# Mutating an antibody Fv against a HicA family toxin

The target is a bacterial HicA family toxin from a type II toxin-antitoxin system.

Target sequence: MNRGDLERHLRKHGCQLAREGGRHSIGENTGNGKEAAVPRHNPVKRNTARSICNDLGIPVPPGF

Starting Fv, numbered sequentially along the heavy (H:) and light (L:) chains: VH: EVQLVESGGGLVQPGRSLKLSCLASGSTFSNFAFKWIRQAPGKGLEWVASIYDDGSRIYYADTVKGRFTISRDNARNTLYLQMTSLRSEDTALYYCAASGTSGDGVLEAFWGPGTVVTVSS VL: EIVLTQSPTTMAASPGEKVTLNCLASSSVQIVTWYQQKSGASPKLWIYGTDNLASGVPNRFSGSGSGTSYSLAISSMEAEDVATYYCLHYSGYGRWTFGAGTKLELK

Structure prediction before any mutation:
């Protein structure tokens, strides 16, 4: 999955990249406070993107 | 839907302590992040503290850090704010707020009516 | 730390007028959330993720912005829109920063 498309999907569901880690950014769901590590590299593997969405408590992207 | 009711506010002298409670009813309490937000008379909103998940992630505003303690009792559906070393600038209406995401990814937020804390000599 | 500056402090609008409320961040942010608070009432979530309307919010409301500049707009003012509107930024680790609010009044 394109990392930009993942970020757009996160923002659509009220999430943001709250702070930077070493090899990952920290995504945060601003509604429920859940967090997930988001890889800095592009592309993001489909299974990784699915895990991020599940950890943040948001729907997986269409077609997953 | 979640309904929130705060209690425990009152008039206290500076330097004293007060414990606020927020009773939640309706949907599952454990699925929501909870926050205390205060509003001084005639002023805007100020975030005080947040507690997420099972209580393992807790955050405080710099203005209250070290003096206030947020906690939750999921078995009793109750959120707490233990306030110590109270100051006149802590005078405010204290709101309890809950937030979470529905299964469709829609953000939901619920607020109580607030409880008044007055810190005065 | 991020400071949110809302302008104007107070605004009056006649029924049917377009209204725009501004929220300026001291440095770039990713999303802004808006709350509506009517006099004597608890705040209500109004707009989240910059441009998503909360449940029950009329579609005459919209949110927009990026970087440091964000806004809430009402395409046609109605009497029920009289309230104070707060913008909010989430600064990692669950921290919340509110703007000082814009009081919207009926002219």
């Amino acid at each position: 999955m394109n990392r930009g498309d993942l970020e757009r999907h996160l923002r659509k569901h009220g999430c943001q990249l709250a702070r930077e880690g070493g090899r990952h950014s920290i995504g945060e769901n601003t509604g429920n406070g859940k967090e997930a590590a988001v890889p800095r590299h592009n592309p993001v593997k489909r299974n990784t993107a699915r895990s991020i969405c599940n950890d943040l408590g948001i729907p997986v992207p269409p077609g997953f | 839907e979640v309904q929130l009711v705060e209690s425990g506010g009152g008039l206290v002298q500076p330097g004293r302590s007060l414990k606020l409670s927020c009773l939640a009813s309706g949907s599952t309490f454990s699925n929501f992040a909870f926050k205390w937000i205060r509003q001084a008379p005639g002023k805007g909103l100020e975030w005080v503290a947040s507690i997420y998940d099972d209580g393992s992630r807790i955050y405080y505003a710099d203005t209250v850090k070290g003096r206030f303690t947020i906690s939750r009792d999921n078995a009793r559906n109750t959120l707490y704010l233990q306030m110590t070393s109270l100051r006149s600038e802590d005078t405010a209406l204290y709101y309890c707020a809950a937030s979470g995401t529905s299964g469709d990814g829609v953000l939901e937020a619920f607020w109580g009516p607030g409880t008044v804390v007055t810190v005065s000599s | 730390e991020i400071v949110l500056t809302q302008s104007p402090t107070t605004m009056a609008a006649s029924p049917g007028e377009k209204v725009t409320l501004n929220c300026l961040a001291s440095s770039s942010v990713q999303i802004v959330t808006w709350y509506q608070q009517k006099s004597g009432a608890s705040p209500k979530l109004w707009i989240y993720g910059t441009d998503n309307l909360a449940s029950g919010v009329p579609n005459r409301f919209s949110g927009s912005g990026s970087g440091t500049s964000y806004s809430l707009a009402i395409s046609s003012m109605e009497a029920e829109d009289v309230a104070t509107y707060y913008c909010l930024h989430y600064s990692g680790y669950g921290r919340w920063t509110f703007g000082a609010g814009t009081k919207l009044e009926l002219k």

All structures and binding effects here come from computation rather than experiment.

## L:Gly94Arg

L:Gly94 in CDR-L3 hydrogen-bonds through its backbone to target Glu28. Is the arginine variant worth pursuing for binding?

Result: Not for binding, which is predicted to be about unchanged, so the starting Fv remains the working design. Arginine makes no lasting target contact, despite a charge that could pair with Glu28. The lost backbone bond appears dispensable.

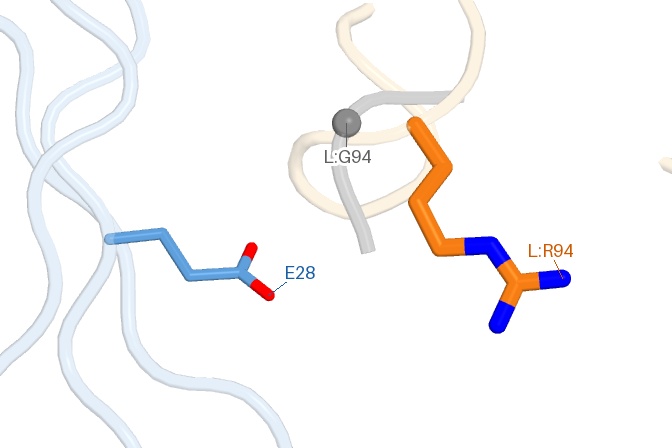
L:Gly94Arg beside target Glu28, with the old residue in gray, the new side chain in orange and the target in blue. In every panel, a dashed line is a polar contact in that particular model; some don't hold up in repeat predictions, and the text doesn't count them.

## L:Asp51Ile

L:Asp51 in CDR-L2 has no persistent contact with the target. Does isoleucine here hurt binding?

Result: No, predicted binding is essentially unchanged, and the mutation is not kept. Isoleucine also fails to engage the target, which probably explains the indifference. Elsewhere, target Glu28 trades its bond to L:Gly94 for hydrogen bonding and packing with L:Tyr90.

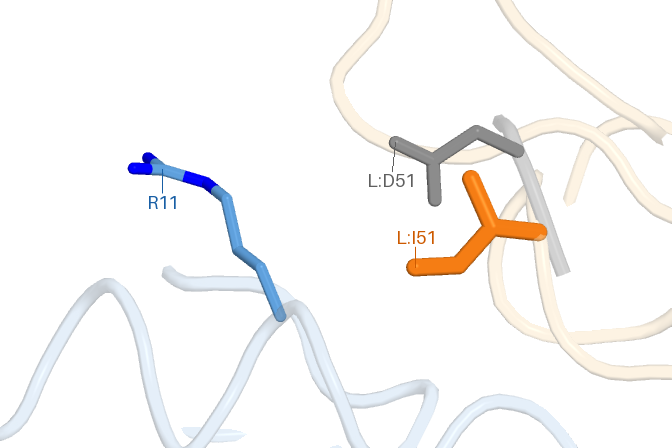
L:Asp51Ile with target Arg11.

## H:Tyr59Leu/H:Ser99Phe

H:Tyr59 in CDR-H2 grazes target Glu35, while H:Ser99 in CDR-H3 hydrogen-bonds to the backbone of target Gly31. Is it true that leucine and phenylalanine would leave binding unaffected?

Result: No, predicted binding drops sharply, and the pair is discarded. The Fv cannot be placed reliably on the target, so its new contacts are unknown. Phenylalanine lacks serine's hydroxyl and may crowd the target loop, but either mutation could be responsible.

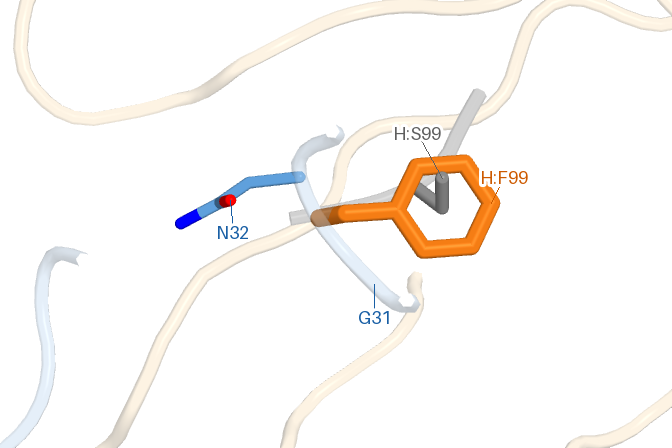
H:Ser99Phe with target Gly31 and Asn32.

## H:Thr101Trp/H:Leu107Ser

In CDR-H3, H:Thr101 hydrogen-bonds to target Asn29 and H:Leu107 rests against target Gly31. True or false: with tryptophan and serine in their places, the Fv no longer binds as well as the working design.

Result: True, it is predicted to bind far less well and is dropped. No dependable complex emerges. Tryptophan may be too large for threonine's polar site, and serine too small to replace leucine's packing; these effects cannot be separated.

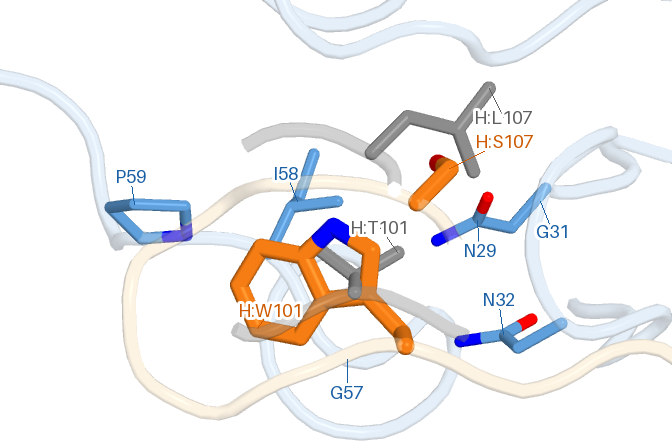
H:Thr101Trp/H:Leu107Ser with target Asn29, Gly31, Asn32 and Gly57 to Pro59.

## H:Tyr59His/H:Thr101Ser

H:Tyr59, lightly touching target Glu35, becomes histidine, and H:Thr101, bonded to target Asn29, becomes serine. Is this variant worth pursuing for binding?

Result: No, it is predicted to bind worse, and its placement is uncertain. Serine retains a hydroxyl, so the cost may come from losing threonine's methyl group, from the new histidine, or from both.

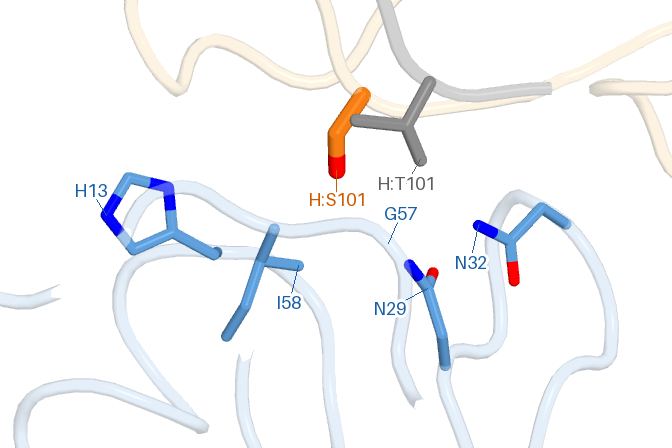
H:Thr101Ser with target His13, Asn29, Asn32, Gly57 and Ile58.

## H:Gly100Leu

H:Gly100 in CDR-H3 just brushes target Gly31 and Asn32. Does leucine here hurt binding?

Result: Yes, it hurts predicted binding badly, so glycine stays. There is no trustworthy bound structure, but a plausible explanation is that leucine needs more room than this spot beside the target loop offers.

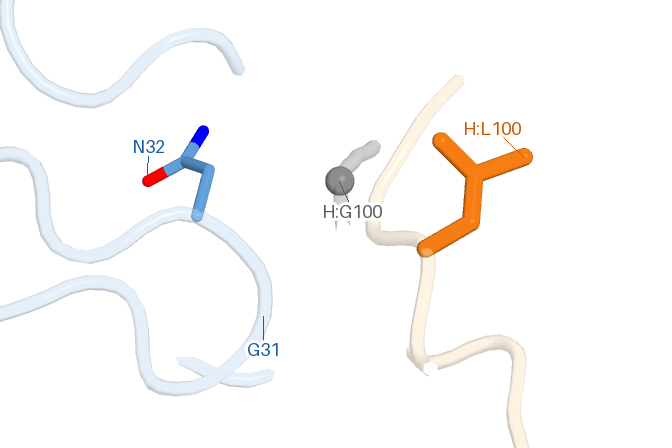
H:Gly100Leu with target Gly31 and Asn32.

## L:Tyr90His

L:Tyr90 in CDR-L3 lies against target Thr30, and its backbone hydrogen-bonds to target Gln16. Is it true that histidine would leave binding unaffected?

Result: No, predicted binding rises, and this variant becomes the working design. Histidine preserves those interactions, while L:Ile31 loses its packing against target Gln16 and L:Gly94 its bond to target Glu28. A smaller polar ring may fit better, but the contacts do not explain the gain.

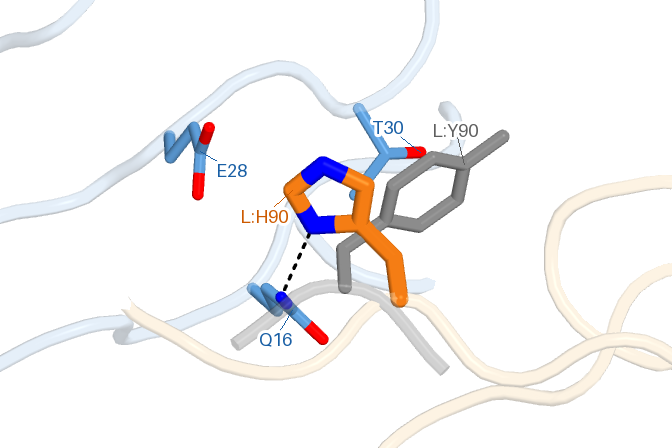
L:Tyr90His with target Gln16, Glu28 and Thr30.

## L:Gly49Asn

L:Gly49 in CDR-L2 makes only glancing contact with target Arg11 and Gly14. True or false: with asparagine here, the Fv no longer binds as well as the working design.

Result: True, modelled binding is weaker, and glycine is retained. Asparagine hydrogen-bonds to the backbone of target Arg11 and Lys12 and packs against Gly14. However, L:Asn52 loses its bond to target Lys12, and L:Tyr93 its packing against target Arg19. The new interactions may not repay those they displace.

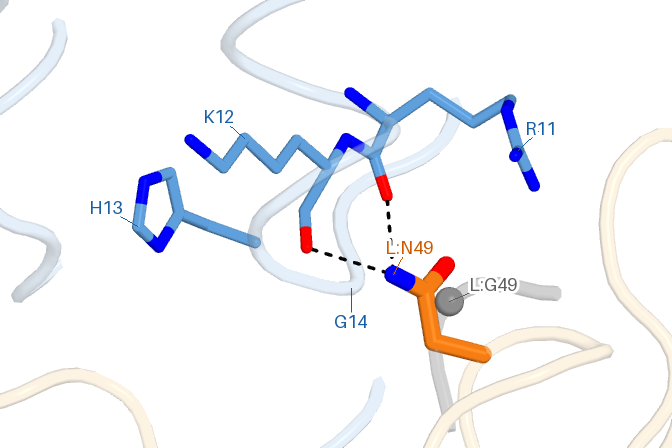
L:Gly49Asn with target Arg11 to Gly14.

## H:Gly105Glu/L:Asn52Ser

H:Gly105 in CDR-H3 skims target His13 and Gly57 to Pro59, while L:Asn52 in CDR-L2 hydrogen-bonds to the backbone of target Lys12. Is the variant with glutamate and serine worth pursuing for binding?

Result: No, it is expected to bind far worse, with no reliable bound arrangement. Glutamate may force bulk and charge into a tight space, and serine may fall short of the target backbone. Neither mutation is tested alone.

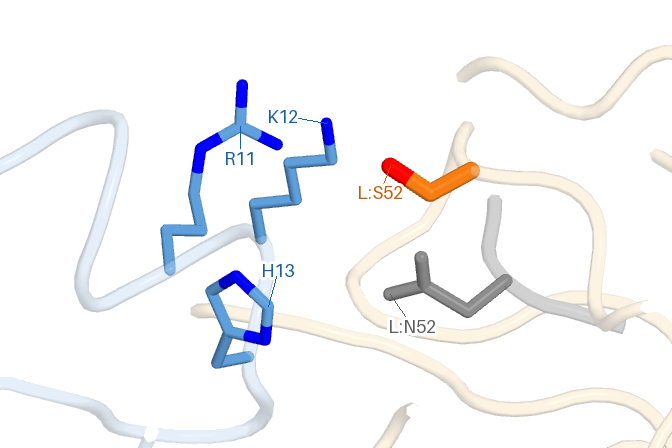
L:Asn52Ser with target Arg11, Lys12 and His13.

## L:Asn52Thr/L:His90Arg

L:Asn52, a hydrogen-bond partner of the target Lys12 backbone, becomes threonine. L:His90, which contacts target Gln16 and Thr30, becomes arginine. Does the pair hurt binding?

Result: Yes, computed binding suffers greatly, and the working design stands. The complex is too uncertain to read contacts from. Long, charged arginine may fit poorly where a ring sat, although this variant alone cannot assign the loss.

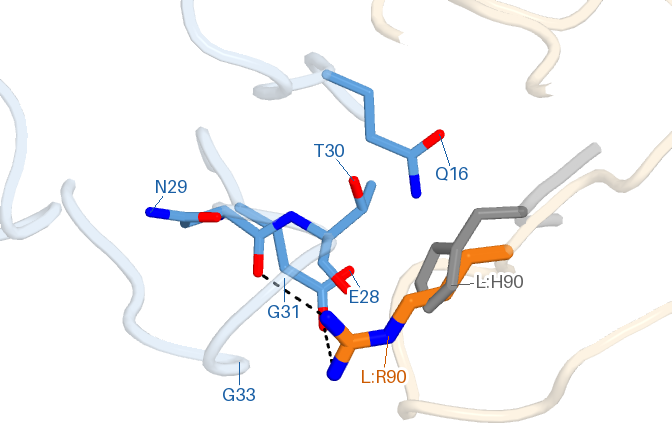
L:His90Arg with target Gln16, Glu28 to Gly31, and Gly33.

## H:Gly100Ser

H:Gly100 sits just within reach of target Gly31 and Asn32. Is it true that serine would leave binding unaffected?

Result: Yes, predicted binding is essentially unaffected, and glycine stays. Serine touches the same residues just as lightly. This suggests that leucine's problem is size, rather than a strict need for glycine.

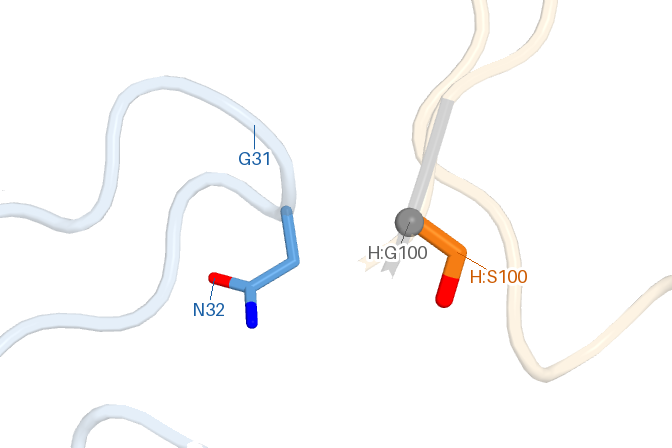
H:Gly100Ser with target Gly31 and Asn32.

## H:Arg57Lys

H:Arg57 in CDR-H2 hydrogen-bonds to the backbone of target Gly33. True or false: with lysine here, the Fv no longer binds as well as the working design.

Result: True, it is predicted to bind much less well, so arginine stays. No clear binding geometry emerges. Since lysine is also positive, the site probably depends on the reach or hydrogen-bonding pattern of arginine's flat guanidinium group.

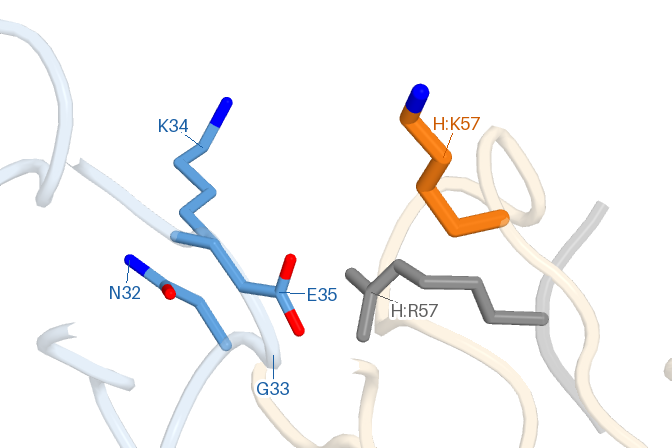
H:Arg57Lys with target Asn32 to Glu35.

## H:Tyr52Gln

H:Tyr52 in CDR-H2 lies against target Asn32 and Gly33. Is the glutamine variant worth pursuing for binding?

Result: No, it is predicted to bind worse, and its position on the target is unresolved. Target Gly33 has no side chain to shield its backbone, which a broad aromatic ring likely covers better than flexible glutamine does.

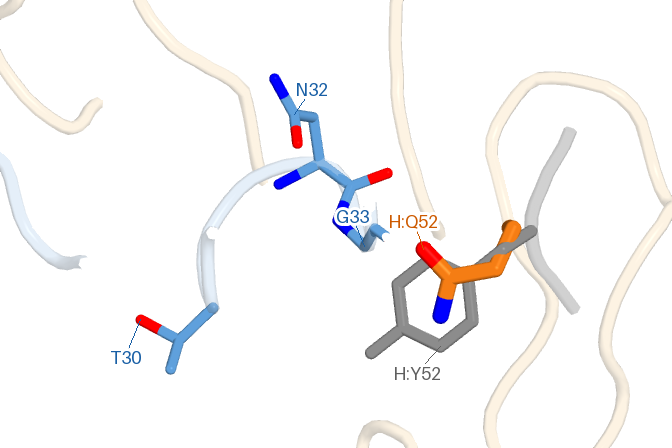
H:Tyr52Gln with target Thr30, Asn32 and Gly33.

## L:Gln30Tyr

L:Gln30 in CDR-L1 packs against target Gln16 and Leu17 and hydrogen-bonds to the Leu17 backbone. Does tyrosine here hurt binding?

Result: No, it helps predicted binding greatly and joins L:Tyr90His in the working design. Tyrosine gives up the backbone bond but extends its packing to target Arg11. The ring probably helps by spanning helix and strand, covering the nonpolar parts of Arg11 and Leu17.

Shifts elsewhere may contribute: H:Ser99 gains packing against target Gly31, H:Thr101 bonds to target Asn29 as it does in the starting Fv, and the H:Gly105 backbone bonds to target His13. L:Ile31 loses its packing against target Gly14.

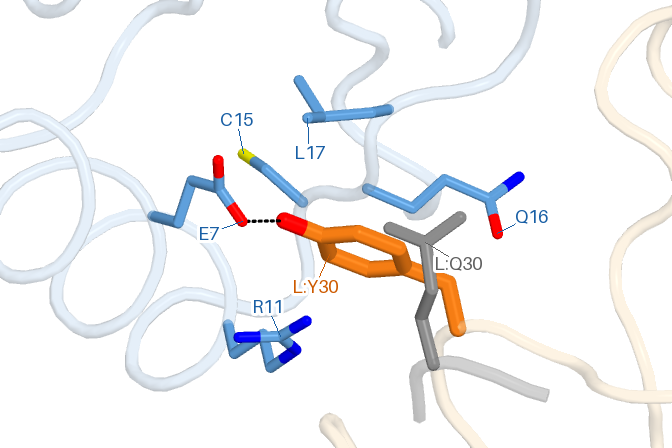
L:Gln30Tyr with target Glu7, Arg11 and Cys15 to Leu17.

## H:Ser102Thr/L:Asn52Thr

H:Ser102 in CDR-H3 has no stable target contact. L:Asn52 now hydrogen-bonds to the backbone of target Arg11 and Lys12 and packs against Lys12. Is it true that threonine at both positions would leave binding unaffected?

Result: No, predicted binding rises, and both mutations enter the working design. H:Thr102 grazes target Gly57, L:Thr52 keeps only the bond to the Lys12 backbone, and L:Ile31 regains its packing against target Gly14. Branched threonine may steady either loop, but neither mutation can be credited alone. The outcome also points to L:His90Arg as the likelier liability in the earlier pairing with L:Asn52Thr.

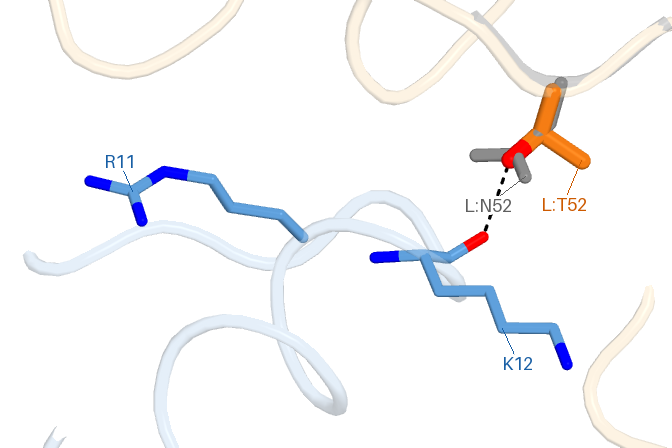
L:Asn52Thr with target Arg11 and Lys12.

## L:His90Gly

L:His90 bonds through its backbone to target Gln16 and rests against target Thr30. True or false: with glycine here, the Fv no longer binds as well as the working design.

Result: True, predicted binding is far weaker, and histidine stays. No well-defined complex results. Glycine could in principle make the backbone bond, so the ring likely matters for packing or for holding CDR-L3 in shape.

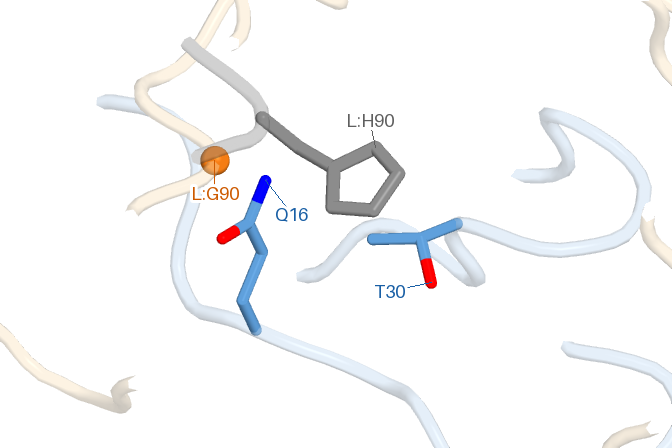
L:His90Gly with target Gln16 and Thr30.

## H:Ala33Ser/H:Gly100Thr

H:Ala33 in CDR-H1 now only brushes target Gly31 and Asn32, while H:Gly100 shares a backbone-to-backbone hydrogen bond with Gly31. Is the variant with serine and threonine worth pursuing for binding?

Result: Not for binding; the prediction is about unchanged, and neither mutation is kept. H:Ser33 bonds to the backbone of target Asn32, and H:Thr100 preserves the Gly31 bond. H:Tyr52 gains a bond to target Glu28 but stops packing against Asn32. Gains and losses may cancel.

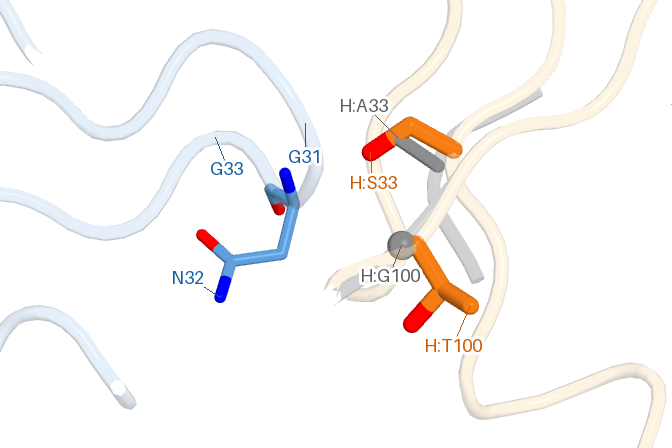
H:Ala33Ser/H:Gly100Thr with target Gly31, Asn32 and Gly33.

## L:Tyr30Gln/L:His90Tyr

L:Tyr30 packs against target Arg11, Gln16 and Leu17 and now also hydrogen-bonds to target Glu7. L:His90 contacts target Gln16 and Thr30. Does restoring the starting glutamine and tyrosine hurt binding?

Result: Yes, it hurts predicted binding severely, and the reversal is rejected. L:Gln30 hydrogen-bonds to Arg11 and the Leu17 backbone and still packs against Gln16 and Leu17, but loses the Glu7 bond and Arg11 packing. L:Tyr90 keeps histidine's contacts and adds bonding and packing with target Glu28. Fit seems to matter more than added hydrogen bonds, consistent with the separate gains at these positions.

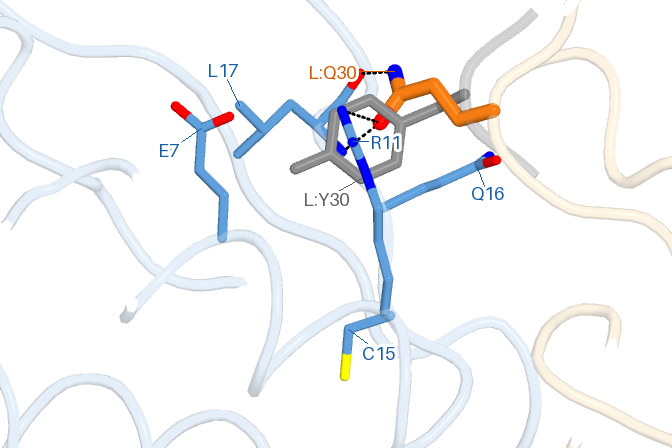
L:Tyr30Gln with target Glu7, Arg11 and Cys15 to Leu17.

## The final design

The best design carries H:Ser102Thr/L:Gln30Tyr/L:Asn52Thr/L:Tyr90His. It is predicted to bind far better than the starting Fv, through a confidently modelled interface.

Final sequence: VH: EVQLVESGGGLVQPGRSLKLSCLASGSTFSNFAFKWIRQAPGKGLEWVASIYDDGSRIYYADTVKGRFTISRDNARNTLYLQMTSLRSEDTALYYCAASGTTGDGVLEAFWGPGTVVTVSS VL: EIVLTQSPTTMAASPGEKVTLNCLASSSVYIVTWYQQKSGASPKLWIYGTDTLASGVPNRFSGSGSGTSYSLAISSMEAEDVATYYCLHHSGYGRWTFGAGTKLELK

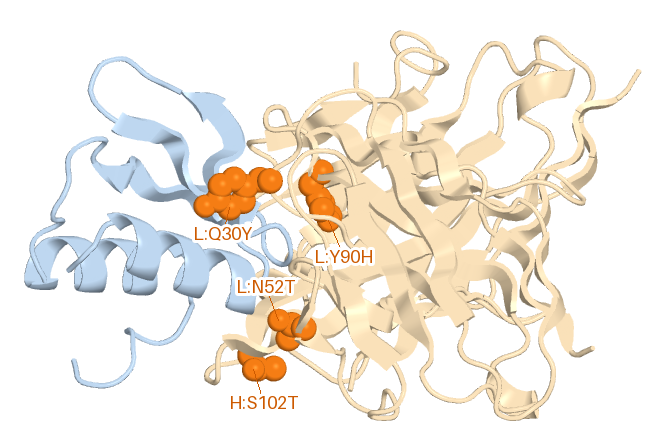
The whole final complex, with the target in pale blue, the Fv in pale orange and side chains that differ from the start as orange spheres.

## What this target wants from a binder

On the light chain, the predictions favor rings matched to their sites: tyrosine at L:30, spanning target Arg11, Gln16 and Leu17, and histidine at L:90, against target Thr30. They also favor threonines at L:52 and H:102 as a pair, with L:Thr52 bonding to the backbone of target Lys12.

On the heavy chain, they favor preserving the residues that grip target Asn29 to Gly33, most clearly aromatic H:Tyr52 and H:Arg57, which lysine cannot replace. Small hydroxyl-bearing H:Ser99 and H:Thr101 and nonpolar L-shaped packing from H:Leu107 also look worth keeping, though that evidence comes only from paired mutations. H:100 accepts glycine, serine or, alongside H:Ala33Ser, threonine.

The predictions argue against leucine's bulk at H:100, asparagine at L:49, and glycine or probably arginine at L:90. They favor a close fit over extra hydrogen bonds that displace existing contacts.